Side-chain swaps in an antibody against Ten1

The target was the protein Ten1 from Schizosaccharomyces pombe: MDSAKLIFINQINDCKDGQKLRFLGCVQSYKNGILRLIDGSSSVTCDVTVVLPDVSIQKHEWLNIVGRKRQDGIVDVLLIRSAVGINLPRYRQMVSERQKCD

The starting antibody Fv, with its heavy and light chains each numbered sequentially, was: VH: QVQLQQSGPRLVRPSQTLSLTCAISGDSISSKSYLWSWIRQSPSRGLEWLGRTYLRSSWGNDYAVSVKSRITVNPDTSRNQFTLQLNSVTPEDTALYYCARLEISYEKRRKITFDYWGQGTLVTVSS VL: QSALTQPASVSGSPGQSITISCTGTSSNIGGYYYVNWYQQHPDKAPKVLLYEVSKRASGVSSRFSGSKSGNTASLTISGLQAEDQADYHCSSRAGGLRFVFGGGTKLTVL

Co-folded model of the target and the binder:
Amino acid sequence: MDSAKLIFINQINDCKDGQKLRFLGCVQSYKNGILRLIDGSSSVTCDVTVVLPDVSIQKHEWLNIVGRKRQDGIVDVLLIRSAVGINLPRYRQMVSERQKCD
Amino acid sequence: QVQLQQSGPRLVRPSQTLSLTCAISGDSISSKSYLWSWIRQSPSRGLEWLGRTYLRSSWGNDYAVSVKSRITVNPDTSRNQFTLQLNSVTPEDTALYYCARLEISYEKRRKITFDYWGQGTLVTVSS
Amino acid sequence: QSALTQPASVSGSPGQSITISCTGTSSNIGGYYYVNWYQQHPDKAPKVLLYEVSKRASGVSSRFSGSKSGNTASLTISGLQAEDQADYHCSSRAGGLRFVFGGGTKLTVL
Repeated sequence: MDSAKLIFINQINDCKDGQKLRFLGCVQSYKNGILRLIDGSSSVTCDVTVVLPDVSIQKHEWLNIVGRKRQDGIVDVLLIRSAVGINLPRYRQMVSERQKCD
Repeated sequence: QVQLQQSGPRLVRPSQTLSLTCAISGDSISSKSYLWSWIRQSPSRGLEWLGRTYLRSSWGNDYAVSVKSRITVNPDTSRNQFTLQLNSVTPEDTALYYCARLEISYEKRRKITFDYWGQGTLVTVSS
Repeated sequence: QSALTQPASVSGSPGQSITISCTGTSSNIGGYYYVNWYQQHPDKAPKVLLYEVSKRASGVSSRFSGSKSGNTASLTISGLQAEDQADYHCSSRAGGLRFVFGGGTKLTVL
């Protein structure tokens, strides 16, 4: 019932509080359970505390995120997956096409 | 079939140390998917989370502020169990004590719940 | 003096619907979507009923539903049955991986 909405980082602020989201972002920083992701000039702060990822998260790594938007604009992360090797232009085209079919 | 089996004394005098053990079967205490927790229950305070131990790069602990100065939770990997020590007890520490597993793994399923509980140990603190 | 406030008791007749409230602050229920409900029968450990506000644990009847609005979460039980007579506890994430609990609500089915 509660499926994740496929979006770009610059669209997160337009989403409802509590909205389940799926997006791609590039790691800018990771410290004390807080992950900063970017895509172009847009950024989002993610709380990964409840995920407690076992693997090293590296700066400039691309990640696929599923999470919930909080009232303060932070995304509570539910799932992290590495997106190593992703074709970014193709991915962005796919997201745009999926959003038109909404 | 995960089971948590508790043991320890049921009577403790004031100012002494309350010690309880939680033995784990059907799972490993060293699993990185779980936090191993102690929770107590009393009529006046209901359920109260006390603290936990867990494994990441090394063993870690988190404790509730209310008991932080008196509590220790230790793993015992060779016996697949973990312990609670609560120092300097008073009658207000009289409660039904539970150990519980908190699921936090993101790999397959993510339920942030206390999904398995021990049978409970009623500990009375009185002189 | 639990961190979350629940009514001490609630009663209902078989077949009725009842709602149990759980009120906290913006630092727990209001700020996070990690509200759980636990059912506890006499002399038993608590058992997960709902998680993430409204998701039912495996094997839990659709008669149990959950919601939240602002700083208050709610558990609704429809079509009350005798076996629903139990204590009900809410919990919420309160920062980091800390959880706080309500004082518990005794449900009596009359």

Every structure and every change in binding described here came from computation, not from measurement.

The first candidate put arginine in place of light Gly31, in CDR-L1, and was predicted to bind more tightly. The starting antibody could not be placed reliably on Ten1, whereas this one settled with the new arginine against target Arg70. Two positive side chains make an unlikely pair, but arginines can stack their flat ends, and glycine had offered no side chain at all. Added packing was therefore a plausible cause. This became the best design so far.

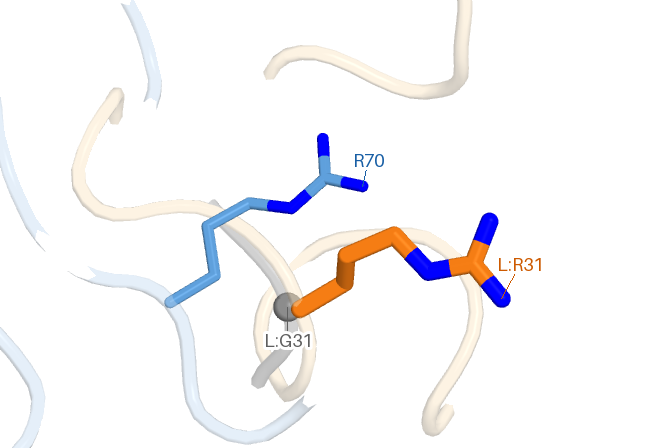
Arginine (orange) in place of light Gly31 (gray), with target Arg70 in blue. Dashes in these pictures mark polar contacts in a single prediction; the description keeps to bonds found in a majority of the models.

Glutamine in place of light Lys55, in CDR-L2, left predicted binding about the same. The lysine had formed a salt bridge with target Asp2 while lying near the target's positive Lys20 and Arg68. Glutamine instead rested against target Met1 and hydrogen-bonded to its backbone. Elsewhere, CDR-H3 contacts rearranged, and light Arg31 and Tyr32 left target Arg70. Losing attraction and repulsion together may have evened out, and the swap was not kept.

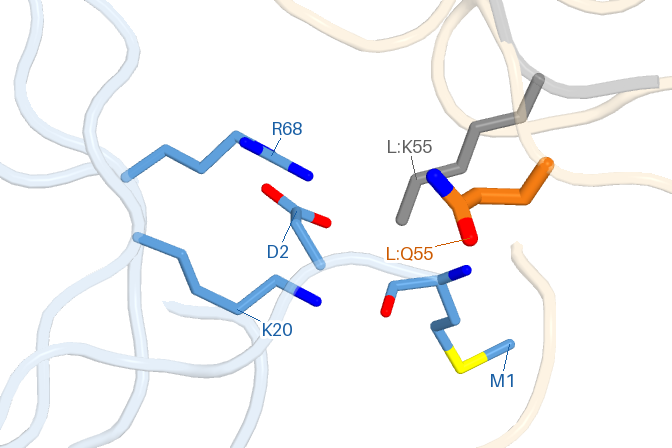
Glutamine in place of light Lys55, with target Met1, Asp2, Lys20 and Arg68.

With lysine in place of light Tyr33, in CDR-L1, the modelled interaction got weaker. The tyrosine had lain against target Gly18 and Arg68, and without it the antibody had no dependable pose. Trading a broad ring for a positive charge beside an arginine probably both cost packing and added repulsion.

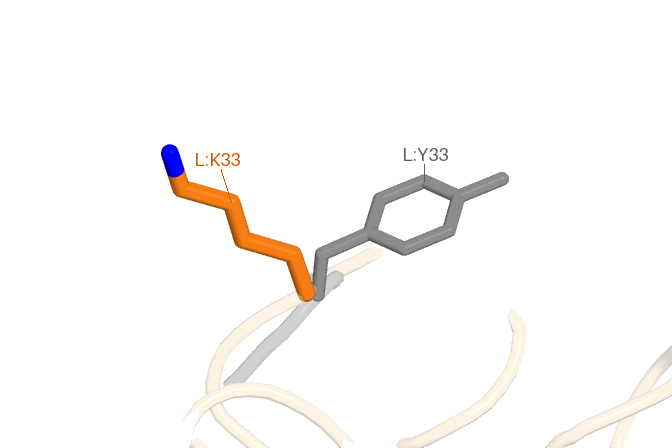
Lysine in place of light Tyr33, with the earlier binder overlaid on the new pose.

Threonine in place of the neighbouring light Tyr32 was predicted to diminish binding. The tyrosine had packed against target Arg70, while the threonine version could not be positioned with confidence. A short, branched side chain presumably could not cover the arginine as an aromatic ring did.

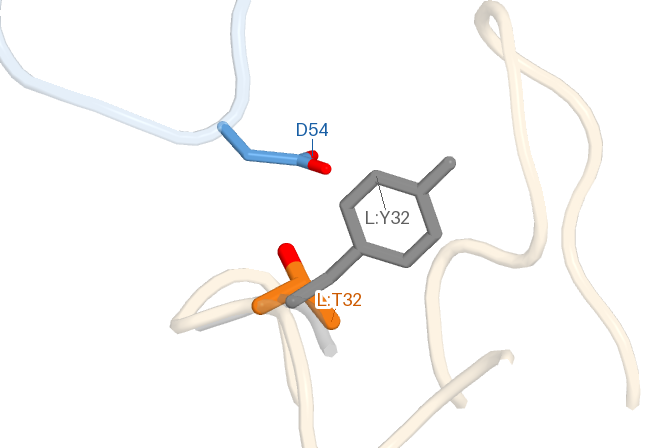
Threonine in place of light Tyr32, with target Asp54 and the earlier binder overlaid on the new pose.

Next came histidine in place of light Arg93, in CDR-L3, a predicted loss. Arginine had made salt bridges with target Asp47 and Asp76, and the placement became uncertain once it was gone. Histidine is shorter and mostly uncharged at neutral pH, so it likely lacked both the reach and the charge for this acidic patch.

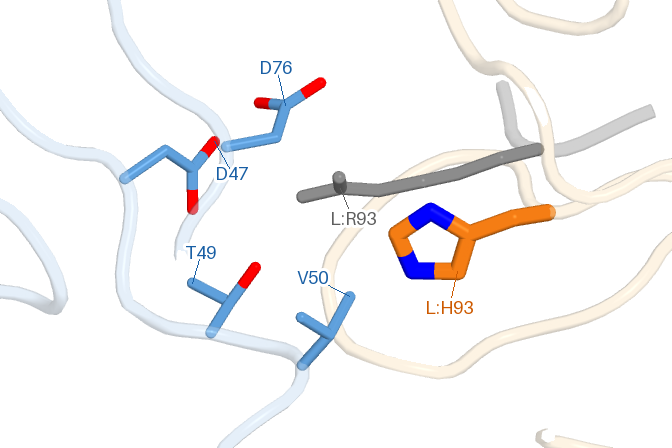
Histidine in place of light Arg93, with target Asp47, Thr49, Val50 and Asp76.

Histidine in place of light Tyr32 was expected to reduce affinity. The arrangement with tyrosine against target Arg70 gave way to one too uncertain to interpret. Since histidine is also aromatic, a ring alone seemed insufficient, and tyrosine's larger face or its hydroxyl may have mattered.

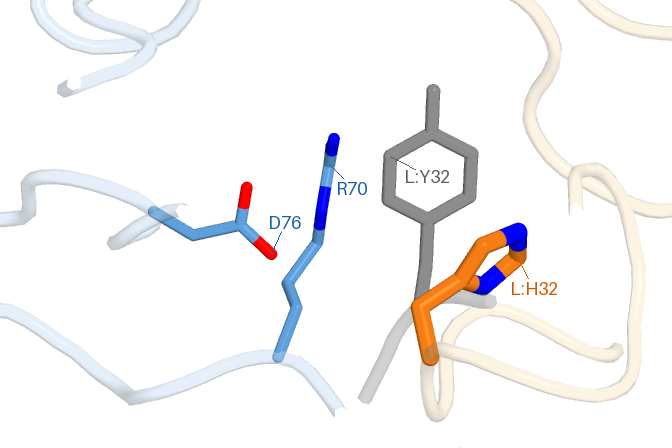
Histidine in place of light Tyr32, with target Arg70 and Asp76.

A candidate with aspartate in place of light Tyr32 was predicted to bind more weakly. An acid might in principle have paired with target Arg70, the tyrosine's packing partner, but no trustworthy pose emerged. Taken with threonine and histidine, this suggested that the position depended on a large packing surface, which opposite charge could not replace.

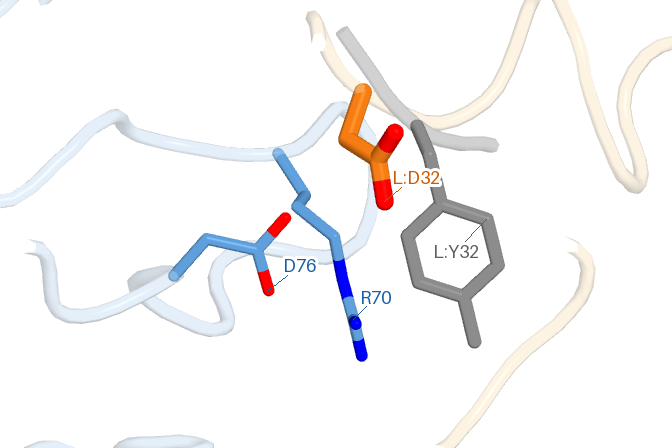
Aspartate in place of light Tyr32, with target Arg70 and Asp76.

Glutamate in place of light Tyr33 brought a predicted loss. Where tyrosine had covered target Gly18 and Arg68, glutamate left the antibody without a settled position. Both charges had now fared poorly here, so the missing ring was a better shared explanation than repulsion. Light Tyr32 and Tyr33 both stayed.

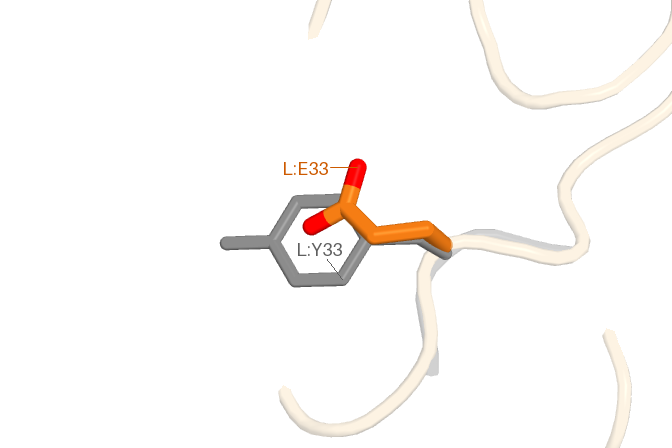
Glutamate in place of light Tyr33, with the earlier binder overlaid on the new pose.

Aspartate in place of light Lys55 made no appreciable difference to predicted binding. The salt bridge to target Asp2 disappeared, as did the positive charge near target Lys20 and Arg68, yet aspartate only leaned on target Met1. The pose shifted, bringing heavy Tyr106 and Glu107 onto target Leu79 and taking light Tyr34 off target Val50, among other changes. Reversing the charge thus produced no new salt bridge, and lysine was retained.

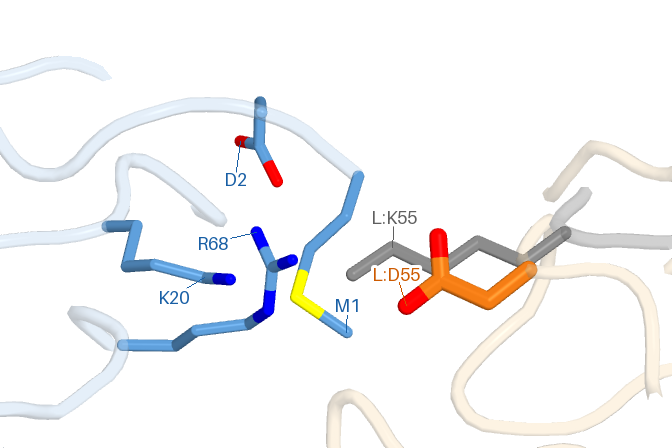
Aspartate in place of light Lys55, with target Met1, Asp2, Lys20 and Arg68.

With leucine in place of heavy Ile104, in CDR-H3, the modelled interaction held roughly steady. Isoleucine had touched target Val50 and Leu52, whereas leucine reached only Leu52. As the pose moved, heavy Ser105 took up packing on Val50 and formed a backbone-to-backbone hydrogen bond with it, perhaps making up the difference. The swap was not carried forward.

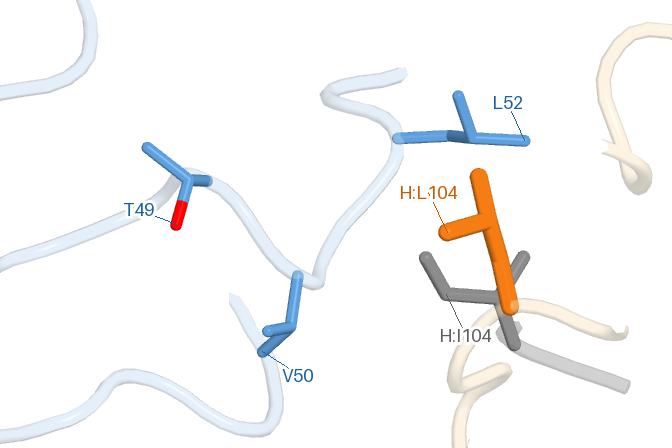
Leucine in place of heavy Ile104, with target Thr49, Val50 and Leu52.

Tyrosine in place of heavy Leu35, in CDR-H1, was predicted to diminish binding. The leucine had made a hydrophobic contact with target Leu52, and the tyrosine version found no convincing fit. A bulkier, stiffer side chain with a polar tip may have been hard to accommodate there.

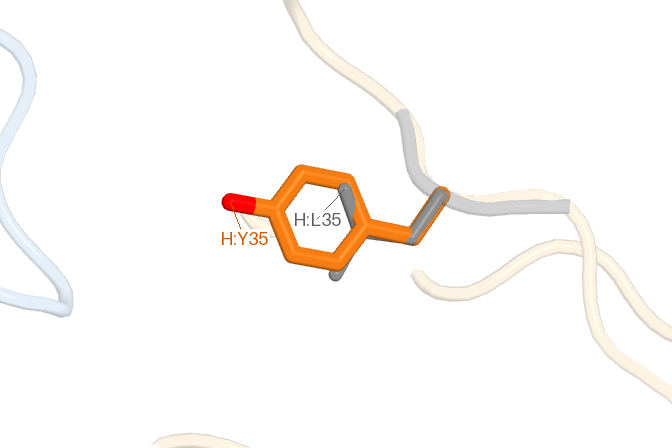
Tyrosine in place of heavy Leu35, with the earlier binder overlaid on the new pose.

Histidine in place of heavy Ser105, in CDR-H3, left expected affinity essentially unchanged. Serine had only grazed target Val51, and histidine found no consistent partner. Nearby, heavy Ile104 and Tyr106 gained packing on Val51, while heavy Arg110 lost target Leu78 and light Tyr33 lost target Gly18. The side chain at this position seemed to contribute little, and serine stayed.

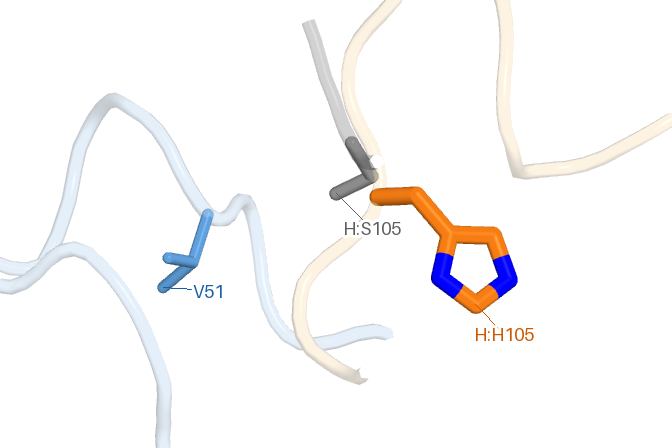
Histidine in place of heavy Ser105, with target Val51.

The candidate carrying aspartate in place of light Glu52, in CDR-L2, was predicted to bind more weakly. Glutamate had formed a salt bridge with target Arg68, but with aspartate the complex was poorly defined. The charge was the same and the side chain just one carbon shorter, which suggested that the bridge needed glutamate's reach.

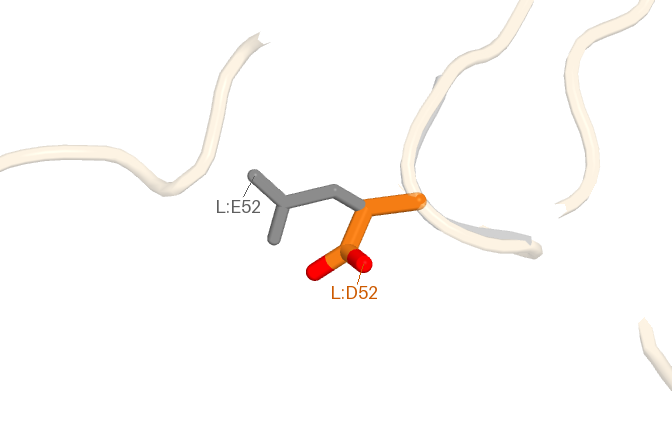
Aspartate in place of light Glu52, with the earlier binder overlaid on the new pose.

Glutamine in place of light Leu97, in CDR-L3, was expected to reduce affinity. Leucine had nestled against target Thr49, Val50 and Leu52, and its replacement yielded no reliable pose. Burying an amide against this largely nonpolar surface would probably sacrifice hydrogen bonds to water for little return.

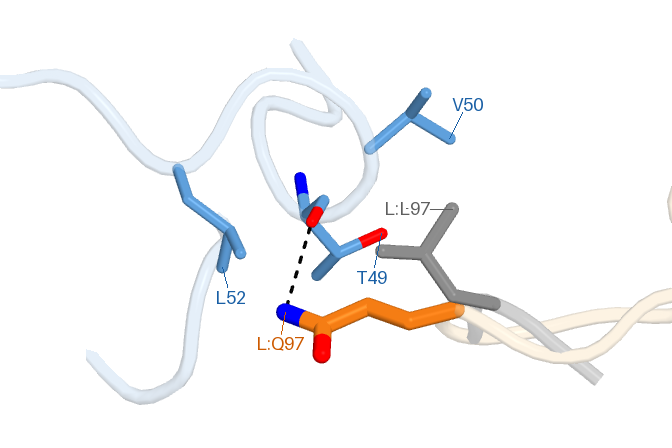
Glutamine in place of light Leu97, with target Thr49, Val50 and Leu52.

Methionine in place of light Tyr34, in CDR-L1, was predicted to boost binding. Tyrosine had contacted target Val50 and Asp76, while methionine kept only Val50. Light Tyr32 now met Asp76, heavy Ser105 packed against target Val51, and heavy Arg109 took over from heavy Arg110 on target Leu78. A flexible, nonpolar side chain may have suited the valine while letting its neighbours settle. The swap joined light Arg31 in the best design so far.

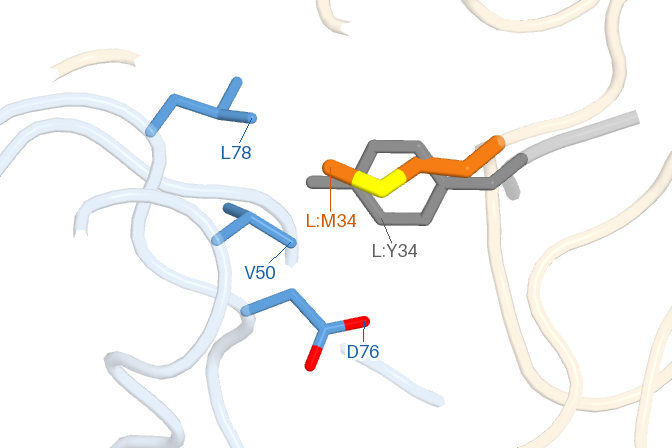
Methionine in place of light Tyr34, with target Val50, Asp76 and Leu78.

Tryptophan in place of light Arg31 produced a large predicted loss. Arginine had lain against target Arg70 despite their like charges, and with tryptophan the antibody could no longer be placed confidently. Since glycine had also been poorer, the position seemed to favor something particular to arginine, perhaps its long, flexible reach, over sheer bulk.

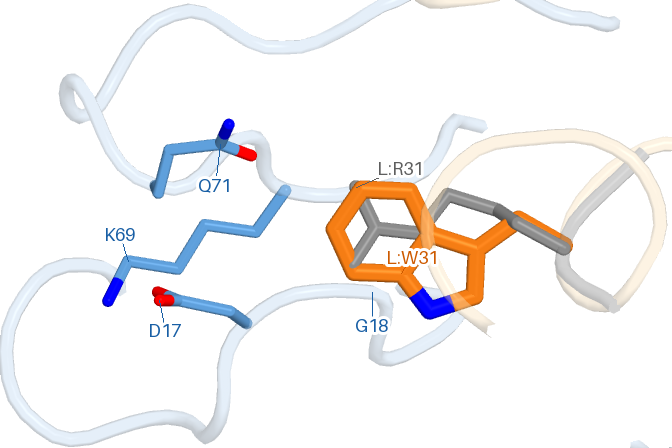
Tryptophan in place of light Arg31, with target Asp17, Gly18, Lys69 and Gln71 and the earlier binder overlaid on the new pose.

With tyrosine in place of light Arg93, the modelled interaction got much weaker. Arginine had bridged to target Asp47 and Asp76 and, in this design, also touched target Val50. Tyrosine gave no credible pose. Like histidine, it offered a ring without a dependable positive charge, strengthening the inference that the salt bridges anchored the complex.

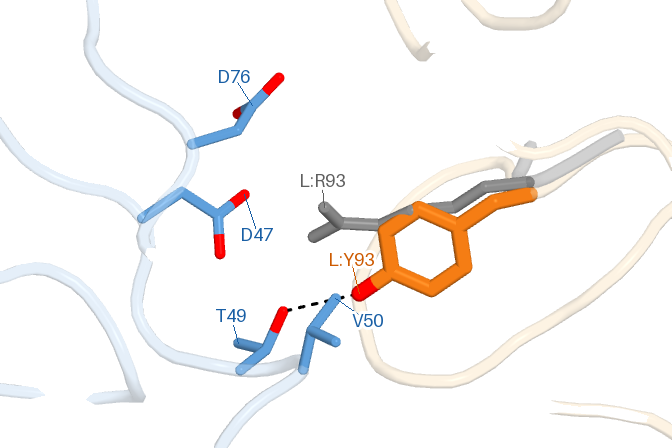
Tyrosine in place of light Arg93, with target Asp47, Thr49, Val50 and Asp76.

Arginine in place of heavy Ser57, in CDR-H2, was predicted to leave binding much as it was. Serine had scarcely reached target Asp54, and arginine hydrogen-bonded to that residue's backbone without forming a salt bridge. CDR-H3 gained contacts with target Pro53 and Arg81, while heavy Ser105 came off target Val51. The additions may have only repaid the cost of ordering a long side chain, and the swap was set aside.

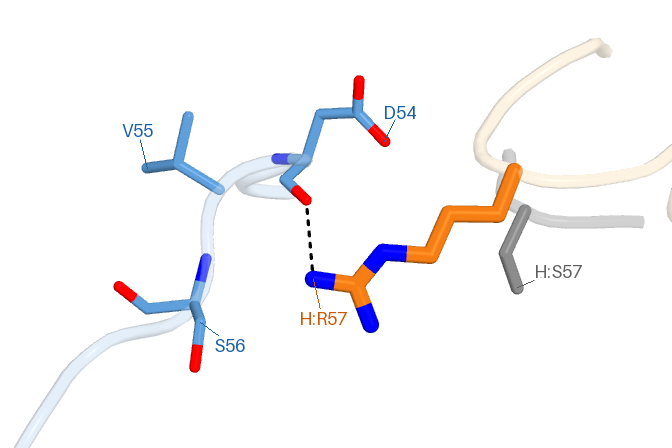
Arginine in place of heavy Ser57, with target Asp54, Val55 and Ser56.

Glutamine in place of light Lys55 was tried again, now alongside light Met34, and gave a predicted gain. Lysine's salt bridge with target Asp2 and its closeness to target Lys20 and Arg68 were exchanged for packing on Asp2 and a hydrogen bond to its backbone. Light Tyr51, in the framework, gained target Met1, while heavy Ser105 lost target Val51 and light Tyr33 lost Arg68. Unlike the earlier glutamine and aspartate, this glutamine removed the repulsion while staying in touch with Asp2, which may explain the difference. The swap was kept.

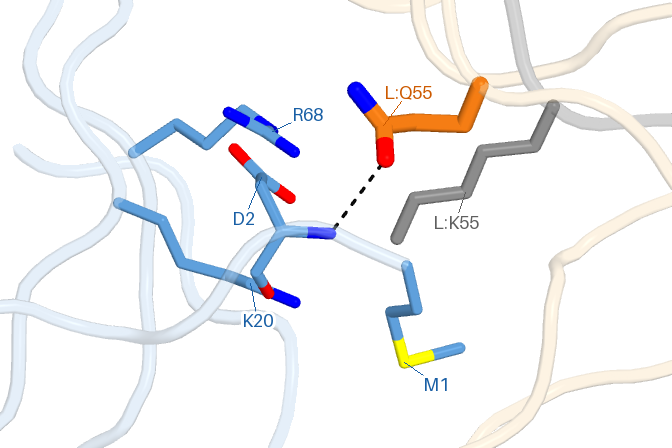
Glutamine in place of light Lys55, shown with target Met1, Asp2, Lys20 and Arg68.

The best design overall combined light Arg31, Met34 and Gln55 with an unchanged heavy chain. It was predicted to bind far more tightly than the start, although its modelled interface was only moderately certain. Its sequence was: VH: QVQLQQSGPRLVRPSQTLSLTCAISGDSISSKSYLWSWIRQSPSRGLEWLGRTYLRSSWGNDYAVSVKSRITVNPDTSRNQFTLQLNSVTPEDTALYYCARLEISYEKRRKITFDYWGQGTLVTVSS VL: QSALTQPASVSGSPGQSITISCTGTSSNIGRYYMVNWYQQHPDKAPKVLLYEVSQRASGVSSRFSGSKSGNTASLTISGLQAEDQADYHCSSRAGGLRFVFGGGTKLTVL

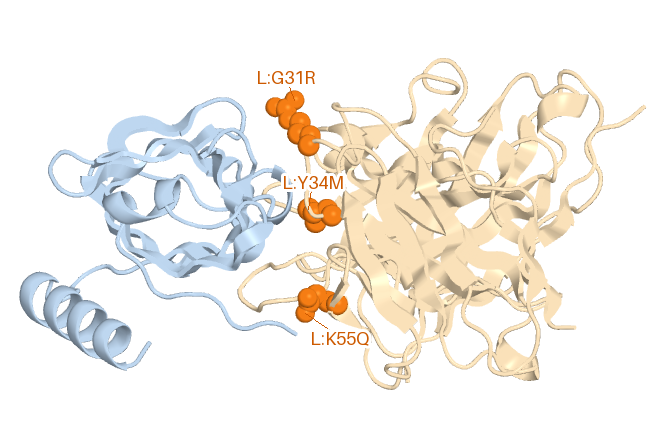
The whole final complex, with the target pale blue, the binder pale orange and the side chains that differ from the start as orange spheres.

Taken together, the predictions favored a binder that covered target Val50 and Leu52 with nonpolar side chains, supplied here by light Met34 and Leu97 and heavy Leu35, Ile104 and Ile112, with heavy Tyr54 and Arg56 also meeting Leu52. Around that patch they favored charged partners with enough reach: light Arg93 for target Asp47 and Asp76, and light Glu52 for target Arg68. Heavy Lys32 also paired with target Asp54, though no swap tested it.

In CDR-L1, the predictions favored light Arg31 and Tyr32 against target Arg70, and the ring of light Tyr33 beside target Asp17 and Gly18. Near the mixed charges at the target's amino terminus, neutral light Gln55 was preferred, but only once light Met34 was present. Heavy positions 57 and 105 tolerated the larger residues tried without a predicted gain. The predictions argued against replacing light Tyr32 or Tyr33 with smaller or charged residues, shortening or neutralizing light Glu52 or Arg93 as the tested swaps did, putting tryptophan at light position 31, and bringing polar or bulkier side chains in for the leucines on the hydrophobic patch.